# A helical minibinder against an ASCH domain-containing protein

The starting design was an 87-residue minibinder that laid its first helix across its target, an ASCH domain-containing protein.

Target sequence: MFPEEAETKRSKNKPEDTVCQADSNKKSDRKLMIGDKMTPQELWNQYKRVNPNIGDSIDAWQFGAEPDQLAQLVLKGVKTATASAYDLYKVDNEPLPQKDSYDVILDSQNQAICIIQIIKVSVVPFKEVSDEHAFKEGEGDRSLTWWQDSHRKIFTQWFKDAALTFKEDSLIVLEEFRCVYPHLTNKSKNAIMD

Starting design: GDEELIRNFYIDLLRKRLRRLGKKLKRVKDPEKRQEVVELIRNVLERLKENRGDEPFAKNLIREIIEDLDIPEEEKDALFYLALGSR

Here is the predicted structure of the unmutated complex.
């Protein structure tokens, strides 16, 4: 139930996986390490070869304060959703996230880790956010209770800073996404997840 | 614990807003509207500075966001000093 820190280290992360990755790393060493020296433009160009419709405008960013862990969760397919307050967009008069847009996810060193595609955008009252969404966020213990407890506190502070009042029926923007590039093998995904 | 996680999620919301405001600044041409966006960015950067969980991490984020803003270098320098205390 800490699949999120699972990028983090358990049985899947035993020395055997390290040895397998060492073999892969030997081959990757010849090409420069992915992620350590990958720029958003380089990763975007690689993906554009297989999806030429994504255009030239690159939106690259880091998740949260723990961008290394969250980027790995996204790469593994453990984190497939995120959330924000609807009022965050409204106070700035900005459009909501768009389905079928693509973003580059960065690590803490601003190296490009993966590309995601937004596959669903919905707006729901906070009290109606589902346990399925909380699970897809991939953080904490992935439970709805944990998600609600943490996000209630966050949104309460954010709304106060914006001279608004957070309520249980305040609207939340939910984004679902999938990692579309690079592709991990099932073996690599299982080793990372544990 | 929980306090650190809450601060990290709040920082994530600030980063999301900064990202969108920076993109808005690239689109907005009217000088008065541009100044409104710059003021919003300044306010969010002040909140980010107040809520740093890891100072080197927050500094790197702030540098990246300010460098990517479509504003004169003099105004970037002012934001750097406001948010980081130095360039």

The early turns of binder helix 1 sat between the target's Gln62–Glu66 loop and a helical surface running from Trp146 to Asp161. Its later turns, rich in arginine and lysine, faced the target's Asp59, Asp92 and Glu94. Binder helices 2 and 3 touched the margins of the site.

All structures and binding outcomes here were predicted by computer, not measured. Each trial modified the incumbent, the best design up to that point, and was judged against it.

## Helix 1 along the Gly64 loop and the acidic patches

Trial 1 was N8Y, at a binder asparagine that rested against the target's Ala65. Predicted affinity was severely compromised. The variant could not be placed reliably on the target, so its contacts were unknown, but a tyrosine ring may have been too bulky so close to the loop.

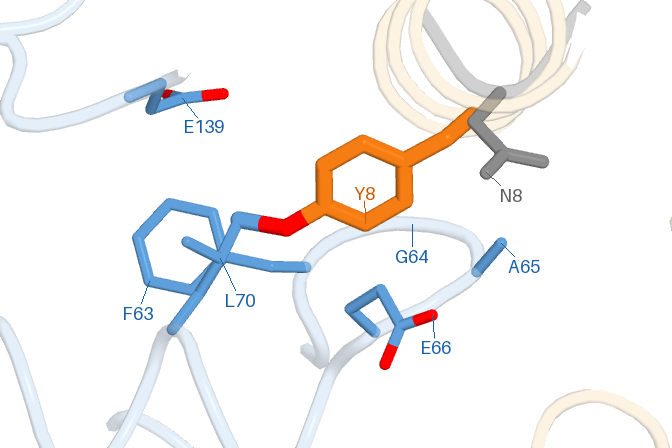
N8Y beside target Gly64, Ala65 and Glu66, with the old side chain in gray, the new one in orange and target residues in blue. Dashes in these pictures mark polar contacts in a single prediction; only those that persist from model to model count as bonds in the text.

Trial 2, R17N, replaced an arginine that lay against target Leu88 and formed a salt bridge with Asp92. Its predicted effect was to weaken binding greatly. No dependable arrangement emerged. Asparagine, short and neutral, presumably supplied neither the reach nor the charge.

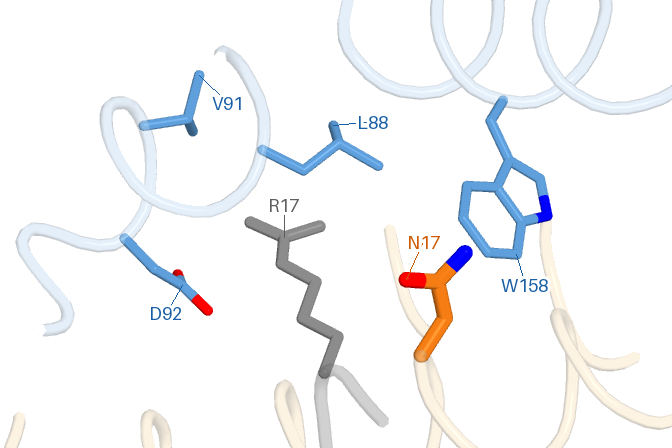
R17N with target Leu88, Val91, Asp92 and Trp158.

In trial 3, R15P removed an arginine that hydrogen-bonded to target Gln62 and the backbone of Gly64. In short, much worse binding was expected. The binder's position became uncertain, probably because proline lacks a backbone amide hydrogen and disrupts the middle of a helix.

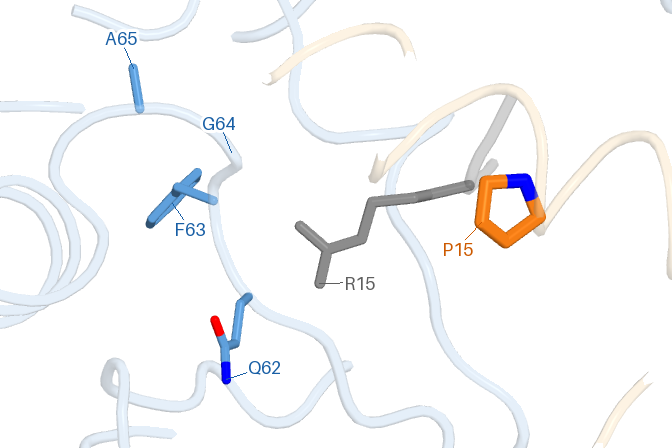
R15P with target Gln62, Phe63, Gly64 and Ala65.

Trial 4, R19V, changed an arginine that paired with target Asp59 and leaned on Trp61. So edited, the binder was predicted to bind less strongly, and the starting design remained the incumbent. The complex was too uncertain to interpret, though valine is uncharged, short and poorly suited to helices, any of which could have mattered.

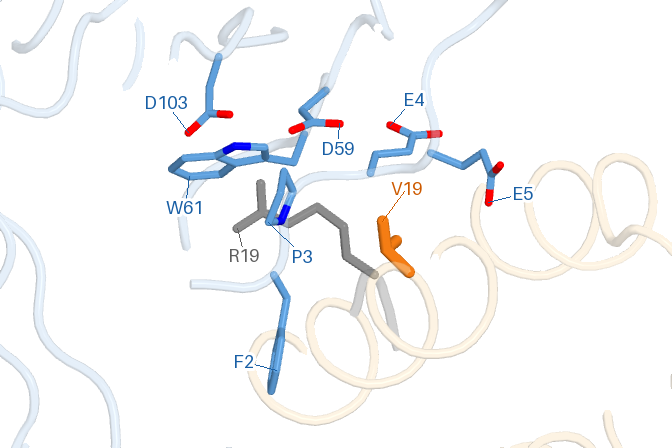
R19V with target Asp59, Trp61 and Asp103.

Trial 5, R15F, returned to the arginine that bonded to target Gln62 and Gly64. Predicted affinity was greatly improved, and this variant became the incumbent. Phe15 lay on target Gly64, and the binder shifted. Its Asp2 gained a hydrogen bond to target Trp146 and its Ile6 met Ser150, while its Glu4 came near the like-charged Glu66. Binder Leu13 left target Ile154, and some contacts with target Leu88 disappeared. Glycine leaves the backbone exposed, which plausibly suited a flat ring, although the shift itself may have contributed.

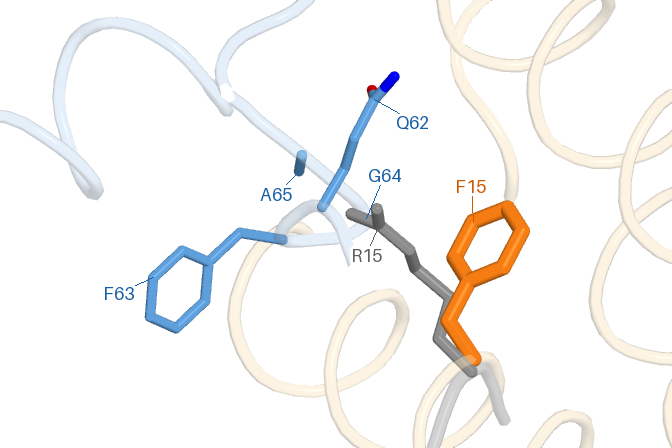
R15F with target Gln62, Phe63, Gly64 and Ala65.

Trial 6, R27H, altered an arginine at the far end of helix 1 that formed a salt bridge with target Glu94. What this did to modelled binding was weaken it sharply. His27 found no lasting partner. Binder Lys24 gained a hydrogen bond to the target's Asn93 backbone, but binder Phe9, Arg17 and Arg20 lost their packing against Trp146, Asp92 and Glu94, respectively. The salt bridge may therefore have steadied the whole helix.

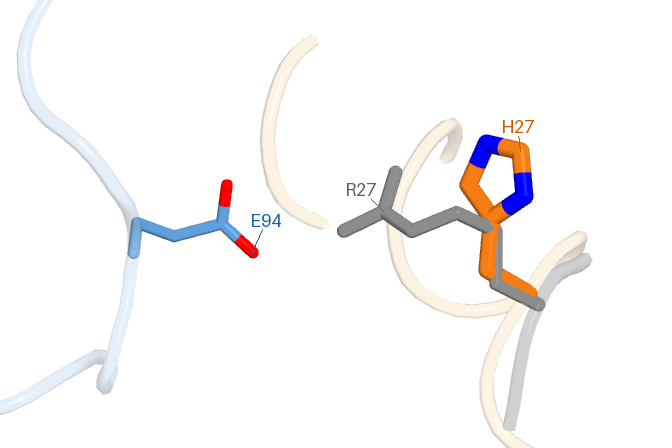
R27H with target Glu94.

Trial 7, F15S, exchanged the ring covering target Gly64 for a small polar group. The short version was worse predicted binding. Ser15 only grazed the glycine, and binder Asp12, Arg19 and Phe57 lost contacts with target Phe63, Gln62 and Pro67, respectively. This fitted the idea that the ring helped seat the binder along the loop.

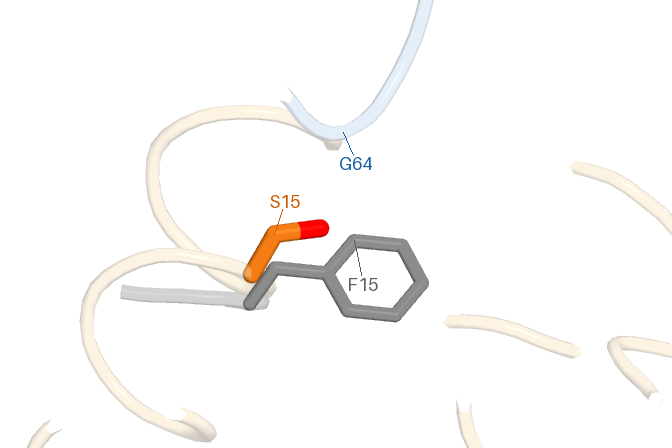
F15S with target Gly64.

Trial 8 was R19Q+L21Y. In the incumbent, Arg19 touched target Trp61 and hydrogen-bonded to the Gln62 backbone, while binder Leu21 rested on target Asp92. With both substitutions, the binder was expected to bind far less strongly. No trustworthy placement resulted. Losing the arginine could have hurt, as in trial 4, and tyrosine could have crowded Asp92, but the effects could not be separated.

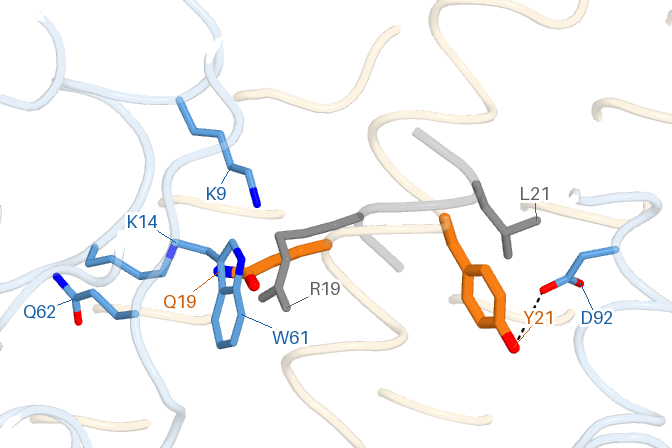
R19Q+L21Y with target Trp61, Gln62 and Asp92.

## The surface around target Ile154

Trial 9, I6E, put an acid where isoleucine had touched target Ser150, Lys153 and Ile154. Predicted affinity was essentially unaltered, and the substitution was not kept. Glu6 retained those neighbours and added a salt bridge to Lys153. The new charge pair perhaps only repaid the cost of drawing a carboxylate partly out of water.

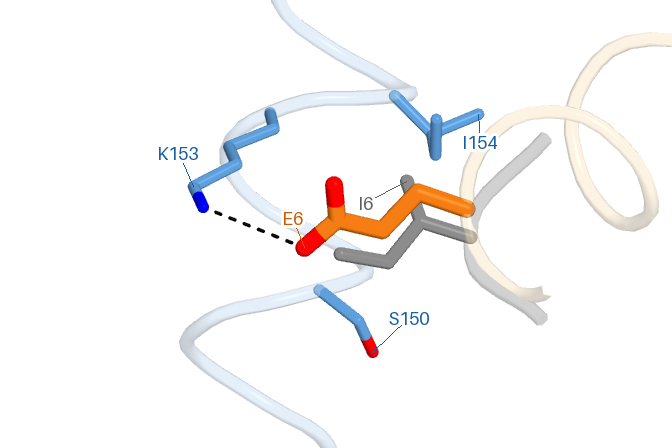
I6E with target Ser150, Lys153 and Ile154.

Trial 10 was F9I+L40H. Binder Phe9 sat among target Glu139, Trp146, His151 and Ile154, whereas Leu40, on binder helix 2, merely brushed Asp92. The pair's computed effect was to strengthen binding, and both entered the incumbent. Ile9 kept the same neighbours, and His40 lightly touched target Val91 and Asp92. The smaller isoleucine may have fitted more comfortably, but the contacts did not explain the gain, and this trial alone could credit neither substitution.

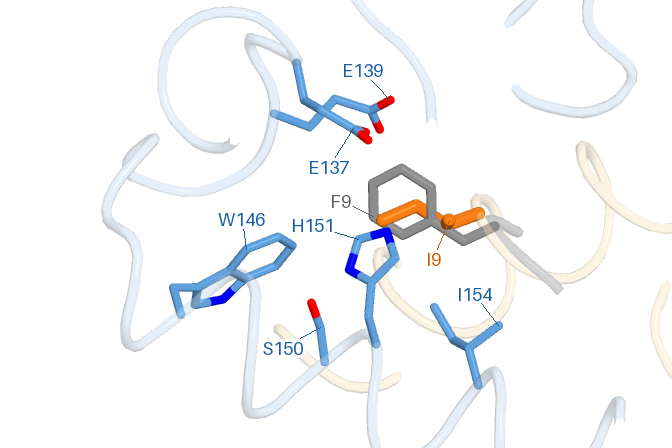
F9I with target Glu139, Trp146, His151 and Ile154.

## Helix 3 and the loop before it

Trial 11, E64D, shortened a binder glutamate that hydrogen-bonded to target Asn110. In brief, no change in binding was predicted, and Glu64 stayed. Aspartate made the same bond, suggesting that either length could reach this partner.

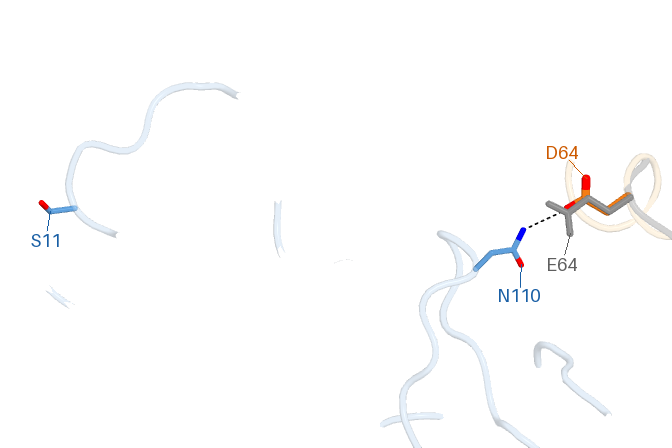
E64D with target Ser11 and Asn110.

Trial 12, E55N, changed a binder loop residue that had no consistent contact with the target. Thus modified, the binder was predicted to bind more strongly, and it became the incumbent. Asn55 hydrogen-bonded to the backbone of target Ala65, and the backbones of binder Ala58 and target Gly64 also bonded. Binder Glu4 no longer sat close to target Glu66, and binder Ile11 lost its contact with Gly64. Unlike glutamate, asparagine can donate a hydrogen bond and is neutral, which probably eased the approach to a target stretch carrying Glu66 and Asp68.

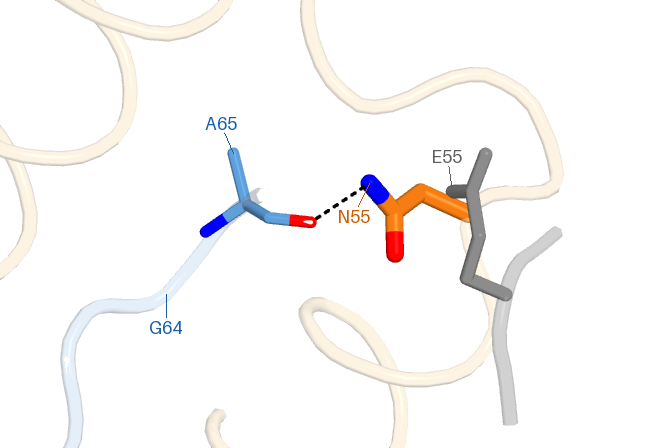
E55N with target Gly64 and Ala65.

Trial 13, H40L+F57D, reverted the histidine that skimmed target Val91 and Asp92 and replaced a phenylalanine lying against Pro67 and Ser108. Computed affinity was about the same, so the incumbent stood. Leu40 brushed target Asp92, and Asp57 kept contact with Pro67 but not Ser108. Either both positions were tolerant or their effects cancelled.

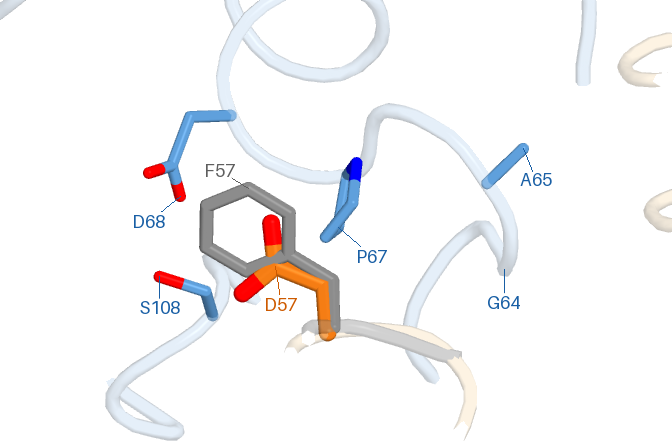
F57D with target Pro67, Asp68 and Ser108.

## The central face and its flanks

Trial 14 was L5G+R47L. Binder Leu5 leaned on target Trp146, and binder Arg47 formed a salt bridge with Asp161. Their predicted effect was to leave binding much as it was, and neither was kept. Gly5 made no sustained contact, Leu47 touched Asp161 without the charge pair, and binder Tyr10 lost its hydrogen bond to that aspartate. New packing of binder Leu13 and Leu14 against target Phe155 and Trp158 may have compensated.

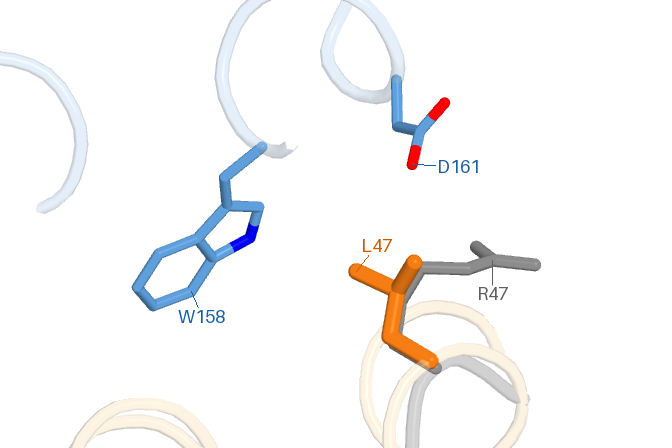
R47L with target Trp158 and Asp161.

Trial 15, L13M, changed a leucine nestled against target Ser84 and Trp158. The prediction, put briefly, was unchanged binding, and Leu13 stayed. Met13 retained Trp158 and traded Ser84 for Phe155, while binder Leu14 also reached Trp158. One medium-sized hydrophobic side chain apparently served as well as the other.

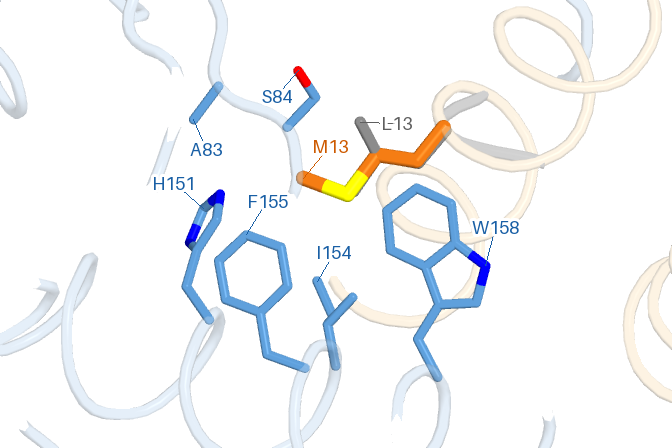
L13M with target Ser84, Phe155 and Trp158.

Trial 16, R20A, truncated an arginine that hydrogen-bonded to target Tyr89, touched Glu94 and paired with Asp92. With this substitution, the binder was expected to bind about as strongly, and the incumbent was retained. Ala20 hardly reached Glu94, but binder His40 gained a hydrogen bond to Asp92. That bond may have offset the loss, or Arg20 may have contributed less than its contacts implied.

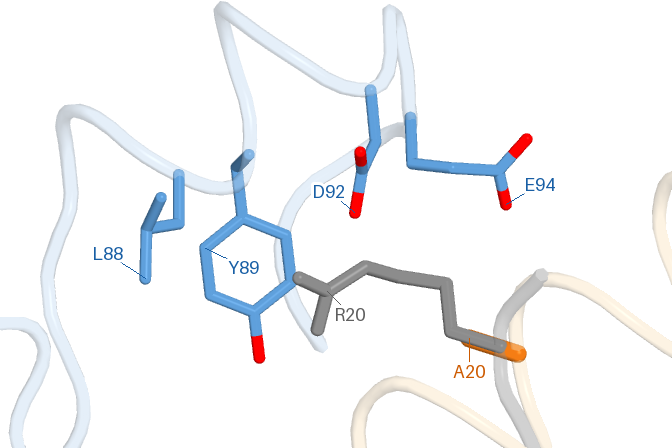
R20A with target Leu88, Tyr89, Asp92 and Glu94.

Trial 17 made F57D alone, removing the ring from target Pro67 and Ser108. Modelled affinity was effectively unaltered, and Phe57 stayed. Asp57 again touched Pro67, so the ring seemed dispensable. Because trial 13 gave the same result with Leu40 restored, His40 probably mattered little, which pointed indirectly to F9I as the source of the gain in trial 10.

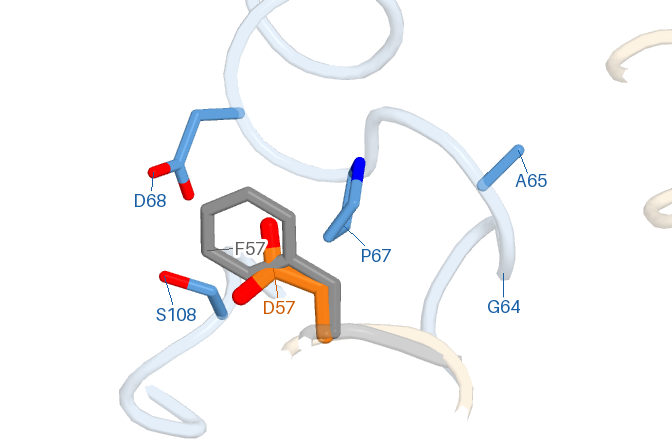
F57D with target Gly64, Ala65, Pro67, Asp68 and Ser108.

Trial 18, Y10R, replaced a tyrosine that lay across target Ile154, Gln157 and Trp158 and hydrogen-bonded to Asp161. What it did to predicted binding was leave it about the same, and it was not carried forward. Arg10 touched only Ile154. Binder Leu13 left target Ser84, while binder Leu14 met Trp158, possibly covering surface that the tyrosine had vacated.

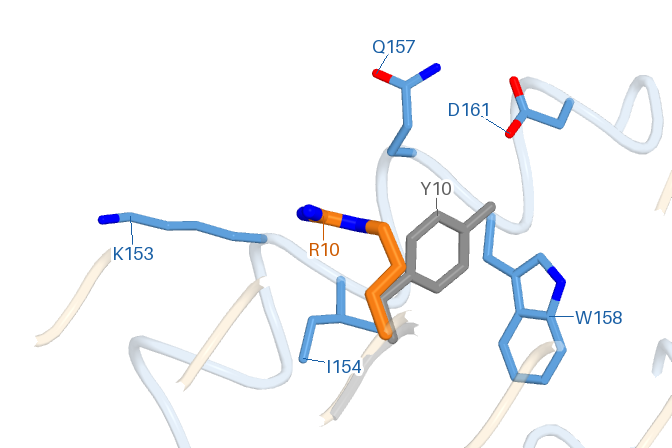
Y10R with target Ile154, Gln157, Trp158 and Asp161.

## The interface as a whole

The best design overall came from trial 12 and carried F9I+R15F+L40H+E55N. It was predicted to bind far better than the starting design, with a confidently modelled interface.

Final design: GDEELIRNIYIDLLFKRLRRLGKKLKRVKDPEKRQEVVEHIRNVLERLKENRGDNPFAKNLIREIIEDLDIPEEEKDALFYLALGSR

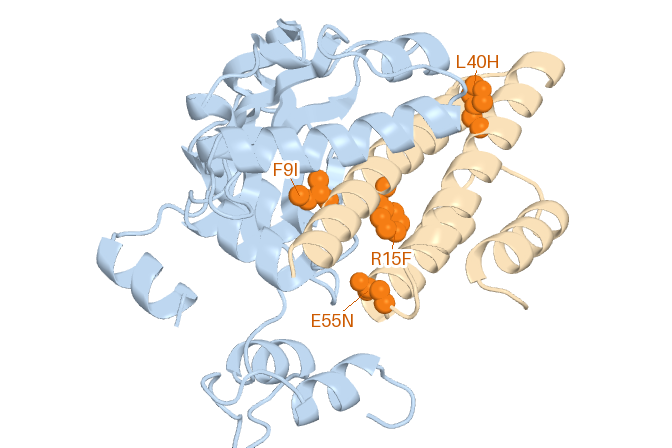
The final complex, with the target in pale blue, the binder in pale orange and the side chains changed by F9I+R15F+L40H+E55N as orange spheres.

The predictions favored a binder that fitted closely around the target's Gly64 and Ala65, with a flat aromatic ring at binder position 15, a compact residue such as asparagine at 8, and a neutral hydrogen-bonding side chain at 55. They also favored long, positive side chains at 17 and 27, facing target Asp92 and Glu94, and arginine at 19 beside target Trp61. Hydrophobic residues at binder positions 9 and 13 suited the surface from target Trp146 to Trp158, with isoleucine probably preferable at 9 and either leucine or methionine acceptable at 13.

Binder positions 6, 10, 20, 57 and 64 tolerated the substitutions tried, as did 5, 40 and 47 within paired changes, so a visible salt bridge or hydrogen bond was not always a sign of importance. The predictions argued against a bulky ring at 8, proline or serine at 15, and shorter, uncharged replacements for the arginines at 17, 19 and 27.